# Substitutions at the interface of a nanobody and a phage protein

The target was a RyR domain containing protein from Olleya phage Harreka_1, possibly just one domain of it: MEKLEQIAKTCHAVHRAYCLQAGIKTQPEWDEVKTEHKLTVFSTIEKILSGEIKTQAQSHKNFVSFKKSNGWEYGVNYSVDLKTNPRLVENFEHLHLEDRIKESVFLECVKSFIN

The starting binder was a 120-residue nanobody: QVQLQESGGGLVQAGGSLRLSCAASGSIASKYPMGWYRQAPGKEREQVAGITRKGYTLYADSVKGRFTISRDNDTVYLQMNSLKPEDTAVYYCAAYQTLYGAYYDAIYYWGQGTQVTVSS

Modelled complex:
């Protein structure tokens, strides 16, 4: 088992445990996660380990830039039809607490594997 | 501008092999995670293989041990061995930009597709 997969299993489990307790929809246990979602997790971990993503604010900025470039805008309700998402606030600090915790838990878990 | 072009599809007998290629423009294959998807008539598109920017590979259970994804600079390959009729589909190369947290959407850039037909 590669070190990358060990990091992914651990950080996925921690993130999932938070989401389940908070009532937030999340992915299944690692062994049941679809390959395309595992690829996303591994790719994000690679970015964190390389230093491309160092902080929650940096990660949030990337998320907002990504969604806006695909036509999404802030809206009070999540809607695929209207392309609105309440998380498209400009600054990480303006996210609701649950969202800030969710992102911080995964990022900090991965960073704990950096020597 | 992201452009992906698949090649290498065709007709092959069950048990045979094919190698698909995906030429990516603008150094896309070295900048983004890449994947191979397939879509059979009347079915949803599914990912069969993926490779991260650093080279970590993943496979769907249905193709594990038979298919191998690889990358050489701007080209991504899918080596398909021991082909079965149920592997018949249009195969698509995809590049995608992942987001932090792994649980957000990704931007997908798709190729045009190449037909693979496996006869009994």
């Amino acid at each position: 088992m590669e070190k990358l997969e060990q990091i992914a299993k651990t950080c996925h489990a921690v993130h999932r445990a938070y989401c389940l307790q908070a009532g937030i929809k999340t992915q299944p246990e690692w062994d049941e996660v679809k390959t395309e979602h595992k690829l996303t997790v591994f790719s994000t971990i690679e970015k964190i380990l390389s230093g491309e993503i160092k902080t929650q604010a940096q990660s949030h900025k990337n998320f907002v830039s990504f969604k806006k470039s695909n036509g999404w805008e802030y809206g009070v309700n999540y809607s695929v039809d209207l392309k609105t998402n309440p998380r498209l606030v400009e600054n990480f600090e303006h996210l609701h607490l649950e969202d800030r915790i969710k992102e911080s838990v995964f990022l900090e878990c991965v960073k704990s594997f950096i020597n | 501008q992201v452009q992906l072009q698949e090649s290498g599809g065709g007709l092959v007998q069950a048990g045979g092999s094919l190698r698909l290629s995906c030429a990516a423009s603008g150094s896309i294959a070295s900048k983004y995670p890449m994947g191979w998807y397939r879509q059979a008539p009347g079915k949803e598109r599914e990912q069969v293989a993926g490779i991260t920017r650093k080279g970590y590979t993943l496979y769907a259970d249905s193709v594990k041990g038979r298919f191998t994804i690889s990358r050489d600079n701007d080209t991504v390959y899918l080596q398909m061995n021991s082909l079965k009729p149920e592997d018949t589909a249009v195969y698509y190369c995809a590049a995608y930009q992942t987001l932090y947290g792994a649980y957000y959407d990704a931007i997908y850039y798709w190729g045009q597709g190449t037909q693979v037909t496996v006869s009994s």

Residues are numbered sequentially along each chain, not by an antibody scheme. The site was largely helical. The binder's CDR2 loop lay against target Leu39, Phe42 and Glu46, CDR1 also met Leu39, and CDR3 reached target Phe63, Phe66 and Lys67.

All structures and binding effects here are model predictions, and experiments might show otherwise. Each candidate was made from, and compared with, the best design so far, called the reference.

## 1. G50R

G50R gave a far poorer predicted binder and was discarded. Binder Gly50, in CDR2, had only grazed target Leu39, and the arginine variant could not be placed reliably. A long, charged side chain probably had no room there.

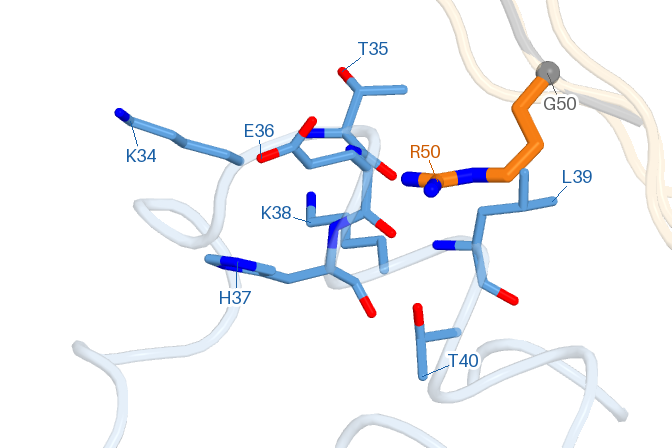
G50R laid onto the earlier pose near target Leu39, with the old side chain gray, the new one orange and target residues blue. The close-ups each come from a single predicted structure, whose polar contacts are dashed; some don't hold up in repeat predictions, and the text doesn't count them.

## 2. I51V + L58M

With I51V + L58M, the nanobody was expected to be a weaker binder, so the reference stood. Binder Ile51 had brushed target Leu39, while Leu58 nestled among target Thr35, Lys38, Leu39 and Phe42. No dependable pose emerged. Flexible methionine may have fitted that patch less well than leucine, but neither substitution was tested alone.

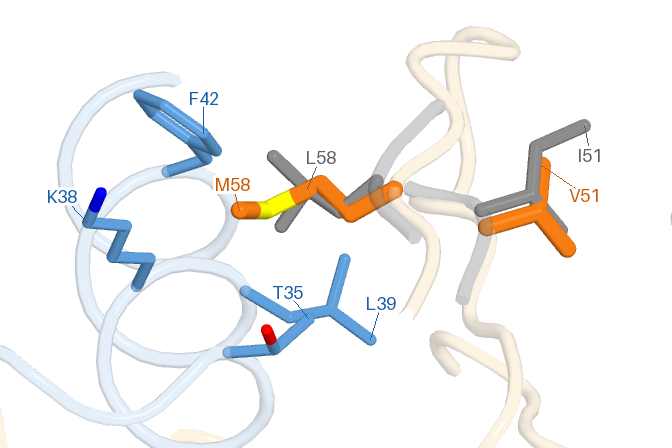
L58M and I51V beside target Thr35, Lys38, Leu39 and Phe42.

## 3. L58W

L58W made a much poorer predicted binder and was rejected. Binder Leu58's fit against the target helix gave way to an uncertain pose. Tryptophan is also hydrophobic, which suggests that size and shape mattered here.

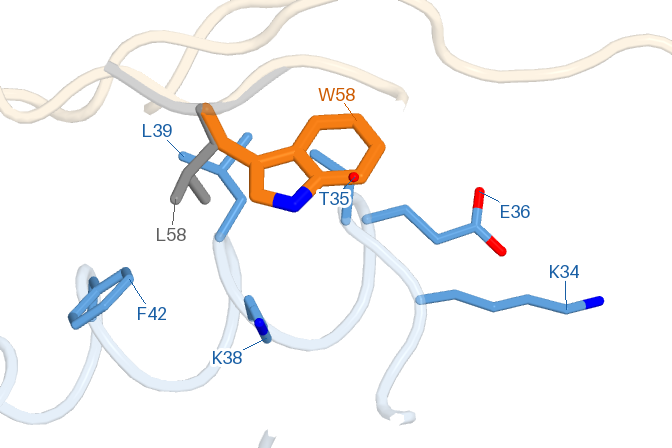
L58W laid onto the earlier pose near target Thr35, Lys38, Leu39 and Phe42.

## 4. Y56D

The Y56D candidate was expected to be a far weaker binder and was dropped. Binder Tyr56, in CDR2, had rested on target Leu4 and Phe42 and hydrogen-bonded to Glu5. Aspartate yielded no trustworthy pose, plausibly because its negative charge suited neither the hydrophobic patch nor nearby target Glu5 and Glu46.

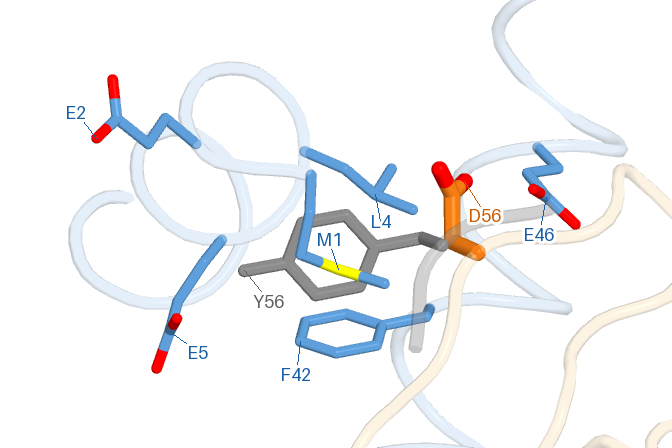
Y56D near target Leu4, Glu5, Phe42 and Glu46.

## 5. P33I

P33I gave a far better predicted binder, which became the reference. In CDR1, binder Pro33 had touched only target Leu39, whereas isoleucine also covered Thr40 and Ser43. Its branched hydrocarbon probably filled space along the helix more completely. Hydrogen bonds shifted too: binder Tyr96 gained one to the backbone of target Glu36, while binder Tyr56 lost its bond to target Glu5.

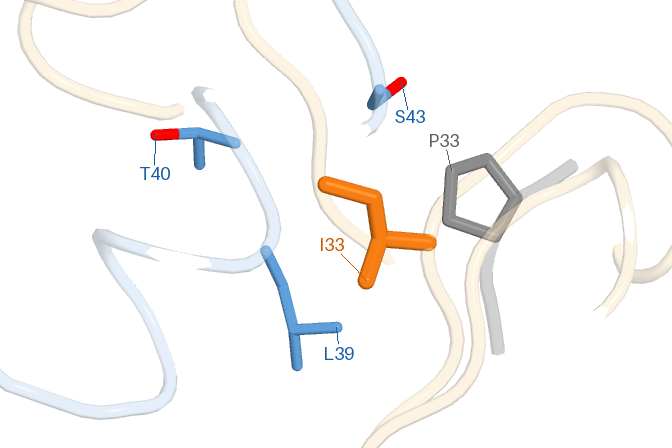
P33I beside target Leu39, Thr40 and Ser43.

## 6. Y56T + L99Y

The Y56T + L99Y candidate was expected to be a stronger binder, and both substitutions were kept. Binder Thr56 retained contact with target Met1, Leu4 and Phe42 and added a hydrogen bond to Glu46. Threonine's methyl and hydroxyl groups plausibly suited this mixed surface. In CDR3, binder Tyr99 stayed against target Asn62 and Phe63 but exchanged Phe66 for Ile53. Either substitution could have supplied the gain.

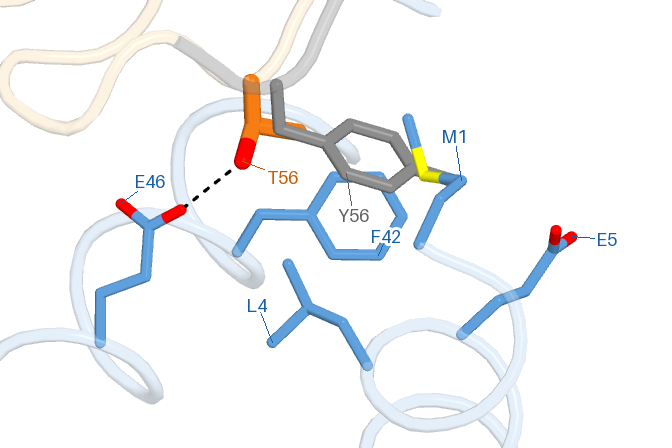
Y56T among target Met1, Leu4, Phe42 and Glu46.

## 7. Y32R + Y108F

Y32R + Y108F left predicted binding about the same and was not adopted. Binder Arg32 gave up tyrosine's contact with target Phe66, and binder Phe108, lacking a hydroxyl, lost the hydrogen bond to target Glu36. Neither interaction appeared essential.

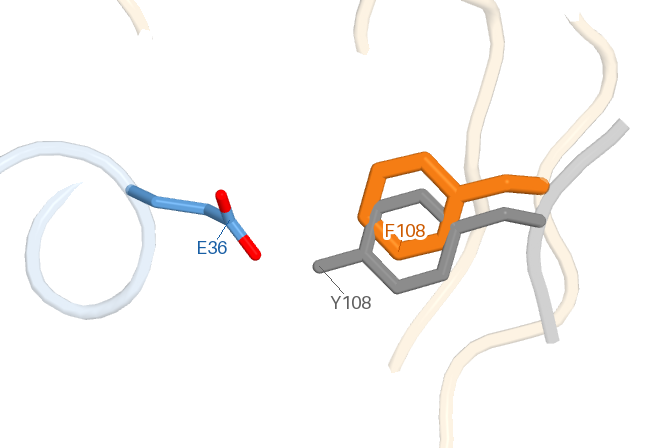
Y108F beside target Glu36.

## 8. K54G + T56I + T98S

Combining K54G + T56I + T98S produced a comparable predicted binder, leaving the reference unchanged. Binder Gly54 lost most contact with target Glu46, as binder Ser98 did with target Thr40. Binder Ile56 could not hydrogen-bond to Glu46 but still covered target Met1, Leu4 and Phe42, suggesting that nonpolar contact was that position's main job.

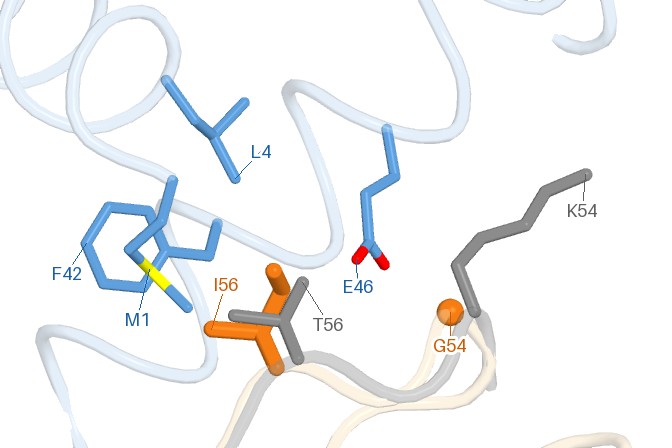
T56I and K54G near target Met1, Leu4, Phe42 and Glu46.

## 9. Y96V + Y99F + I107T

Y96V + Y99F + I107T made a poorer predicted binder and was set aside. Binder Val96 lost the hydrogen bond to the target Glu36 backbone, and binder Phe99 traded target Ile53 for Phe66. Binder Thr107 kept target Phe66 but let go of Lys67 and Asn70. The shorter side chains may have loosened CDR3, although the whole pose shifted and no single cause was isolated.

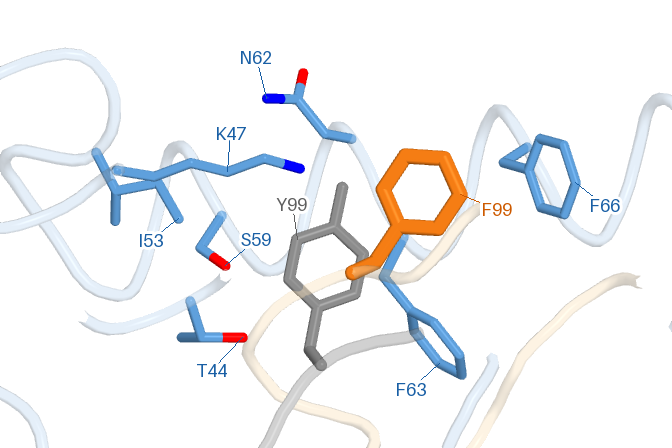
Y99F near target Ile53, Asn62, Phe63 and Phe66.

## 10. T57A + T98S + A102N

With T57A + T98S + A102N, the design was expected to be a stronger binder and became the reference. Binder position 57 remained marginal, Ser98 eased away from target Thr40, and binder Asn102 skimmed target Arg87 where alanine had rested on Phe63. These lighter contacts did not explain the gain. Binder Asp105 did acquire a salt bridge to target Lys67, so the benefit may have been indirect.

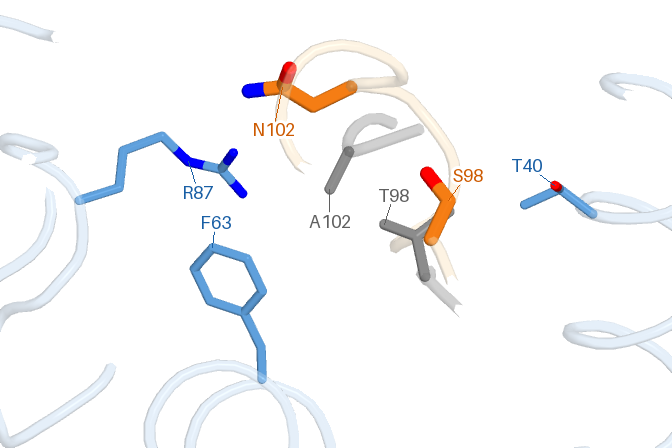
A102N and T98S with target Thr40, Phe63 and Arg87.

## 11. T52Y + Y100L

T52Y + Y100L yielded a poorer predicted binder, and neither substitution was retained. Binder Tyr52 still met target Ser43 and Glu46 but lacked threonine's hydrogen bond to the latter. Binder Tyr100 had hydrogen-bonded to target His12 and His15, whereas leucine settled toward target Gln56, Ser59 and Leu107. Lost polar contacts at either position could have contributed.

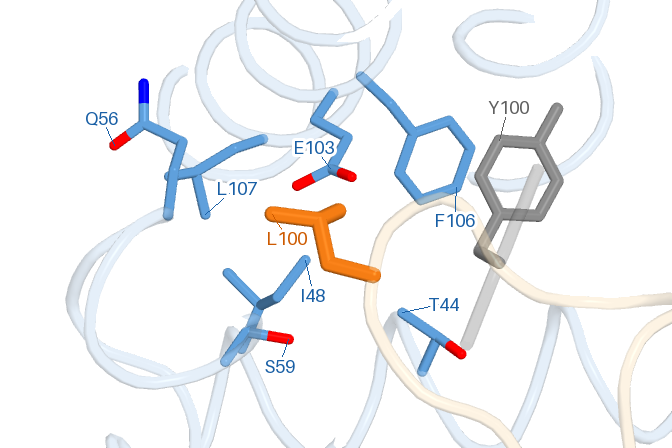
Y100L near target Gln56, Ser59, Phe106 and Leu107, with the old binder laid onto the new pose.

## 12. K54G

Alone, K54G was expected to give an equally strong binder, and the reference stayed. Binder Lys54 had leaned on target Glu46, which glycine hardly reached. Despite their opposite charges, that pairing apparently added little.

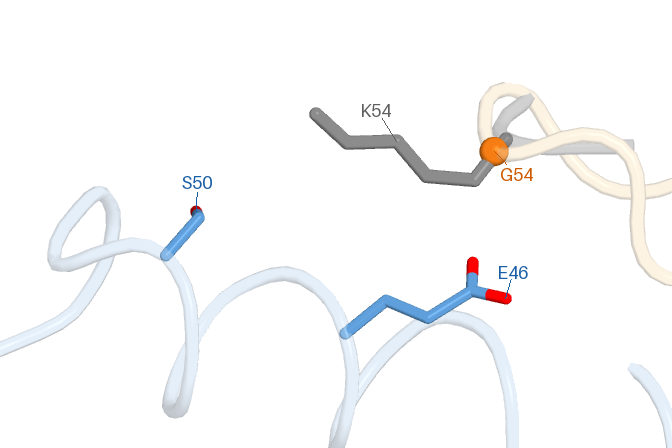
K54G beside target Glu46 and Ser50.

## 13. Y99H + N102S + Y104W

The Y99H + N102S + Y104W candidate was a similar predicted binder and was not pursued. Binder His99 and Ser102 gained hydrogen bonds to target Glu103 and Arg87, respectively. Binder Trp104 largely withdrew from target Lys25 and lost a backbone hydrogen bond to target Tyr78. Gains and losses may have cancelled.

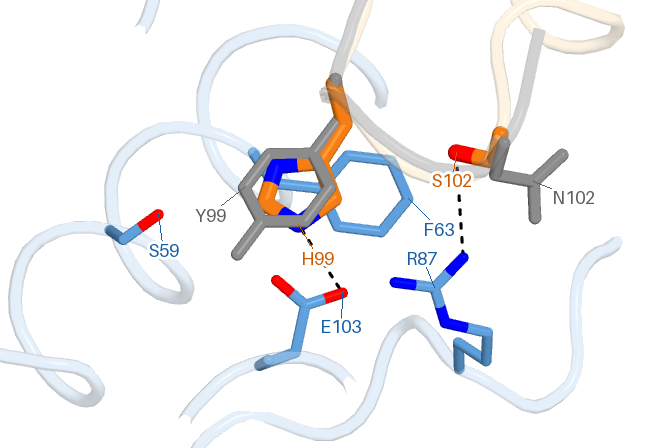
Y99H and N102S with target Phe63, Arg87 and Glu103.

## 14. Y100F

Y100F made no appreciable difference to predicted binding, so tyrosine remained. Binder Phe100 lost the hydrogen bonds to target His12 and His15 yet still lay against His15, Thr44 and Phe106. The ring therefore seemed more important than its hydroxyl.

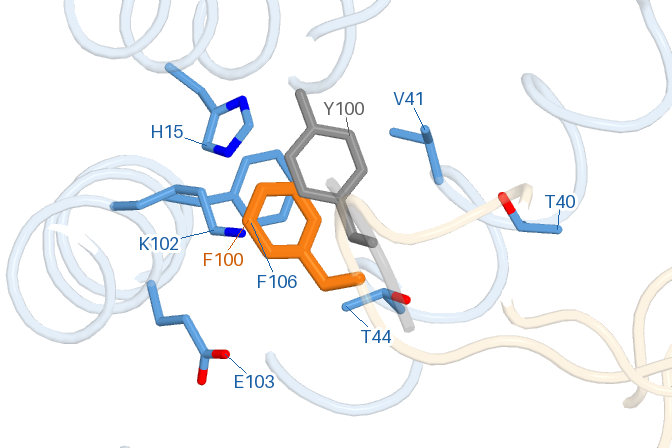
Y100F among target His15, Thr44 and Phe106.

## 15. T52L + Q97F + D105V

After T52L + Q97F + D105V, the nanobody was expected to be a weaker binder, and the reference held. Binder Leu52 lost the hydrogen bond to target Glu46, while binder Phe97 met target Phe66 as glutamine had. Binder Val105 moved to target Glu36 and His37, forfeiting aspartate's salt bridges with target Lys67 and Arg87. Losing that charge pairing was a plausible cause, though it was not tested separately.

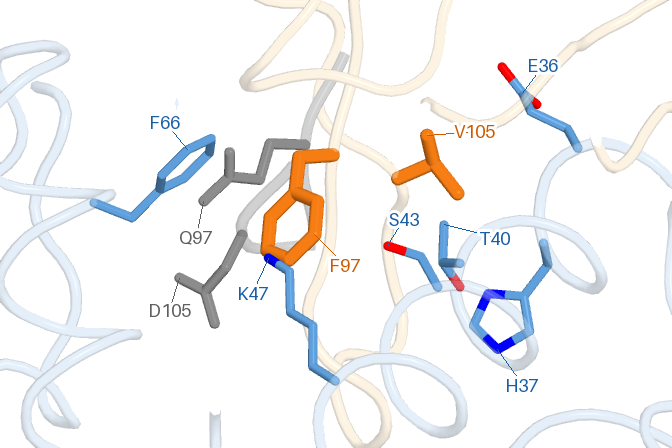
D105V and Q97F near target Glu36, His37 and Phe66, with the old binder laid onto the new pose.

## 16. G50M

G50M produced a far poorer predicted binder and was rejected. Binder Met50 made fuller contact with target Leu39 than glycine had, but the binder's framework Gln47 lost its hold on target Glu36. As with arginine, added bulk probably kept the surfaces from seating closely.

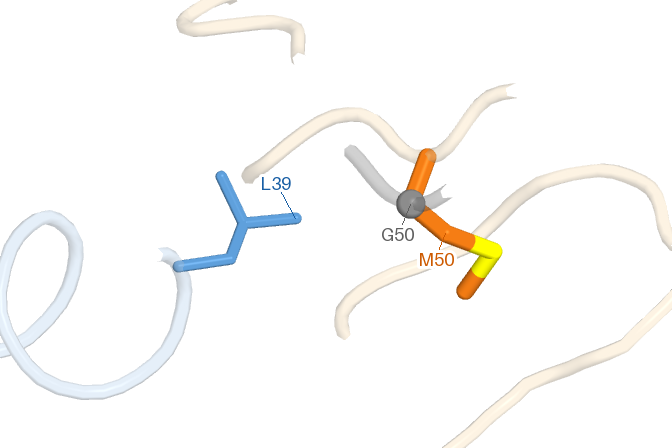
G50M beside target Leu39.

## 17. Q97L + Y104F

Q97L + Y104F gave a roughly equivalent predicted binder and was not carried forward. Binder Leu97 preserved contact with target Phe66, while binder Phe104 left target Lys25 and lost the backbone hydrogen bond to target Tyr78. Those lost contacts seemed dispensable.

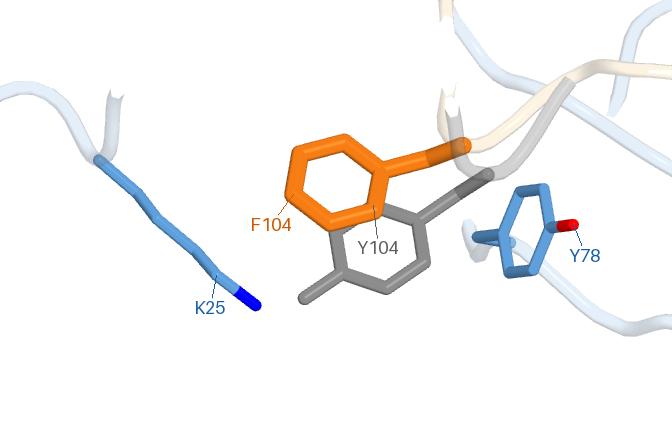
Y104F near target Lys25 and Tyr78.

## The resulting design

Candidate 10 was the best overall, carrying P33I + Y56T + T57A + T98S + L99Y + A102N. It was a far better predicted binder than the starting nanobody, with a confidently modelled interface.

Its sequence was: QVQLQESGGGLVQAGGSLRLSCAASGSIASKYIMGWYRQAPGKEREQVAGITRKGTALYADSVKGRFTISRDNDTVYLQMNSLKPEDTAVYYCAAYQSYYGNYYDAIYYWGQGTQVTVSS

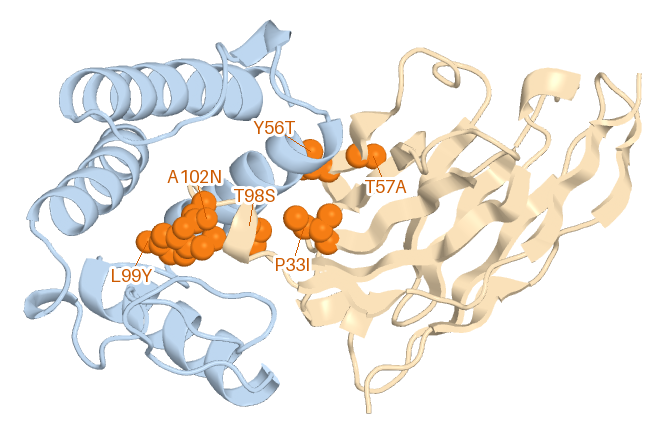
The final complex, with the target pale blue, the binder pale orange and side chains that differ from the start as orange spheres.

## What this target wants from a binder

The predictions favored a close, mostly hydrophobic fit around target Leu39 and Phe42. On the binder, that meant isoleucine at 33, the only gain traced to a single substitution, along with leucine at 58 and glycine at 50. Position 56 accepted uncharged side chains able to cover target Leu4 and Phe42.

In CDR3, the favored design set an aromatic ring at 100 against target His15 and Phe106, and binder Ile107 against target Phe66. Its polar links joined binder Asp105 to target Lys67 and Arg87, binder Tyr96 to the target Glu36 backbone and, in CDR2, binder Thr52 to target Glu46. Evidence for needing these came only from combined substitutions. Binder positions 54, 97 and 104 were more forgiving.

The predictions argued most clearly against bulky side chains at binder position 50, tryptophan at 58 and aspartate at 56.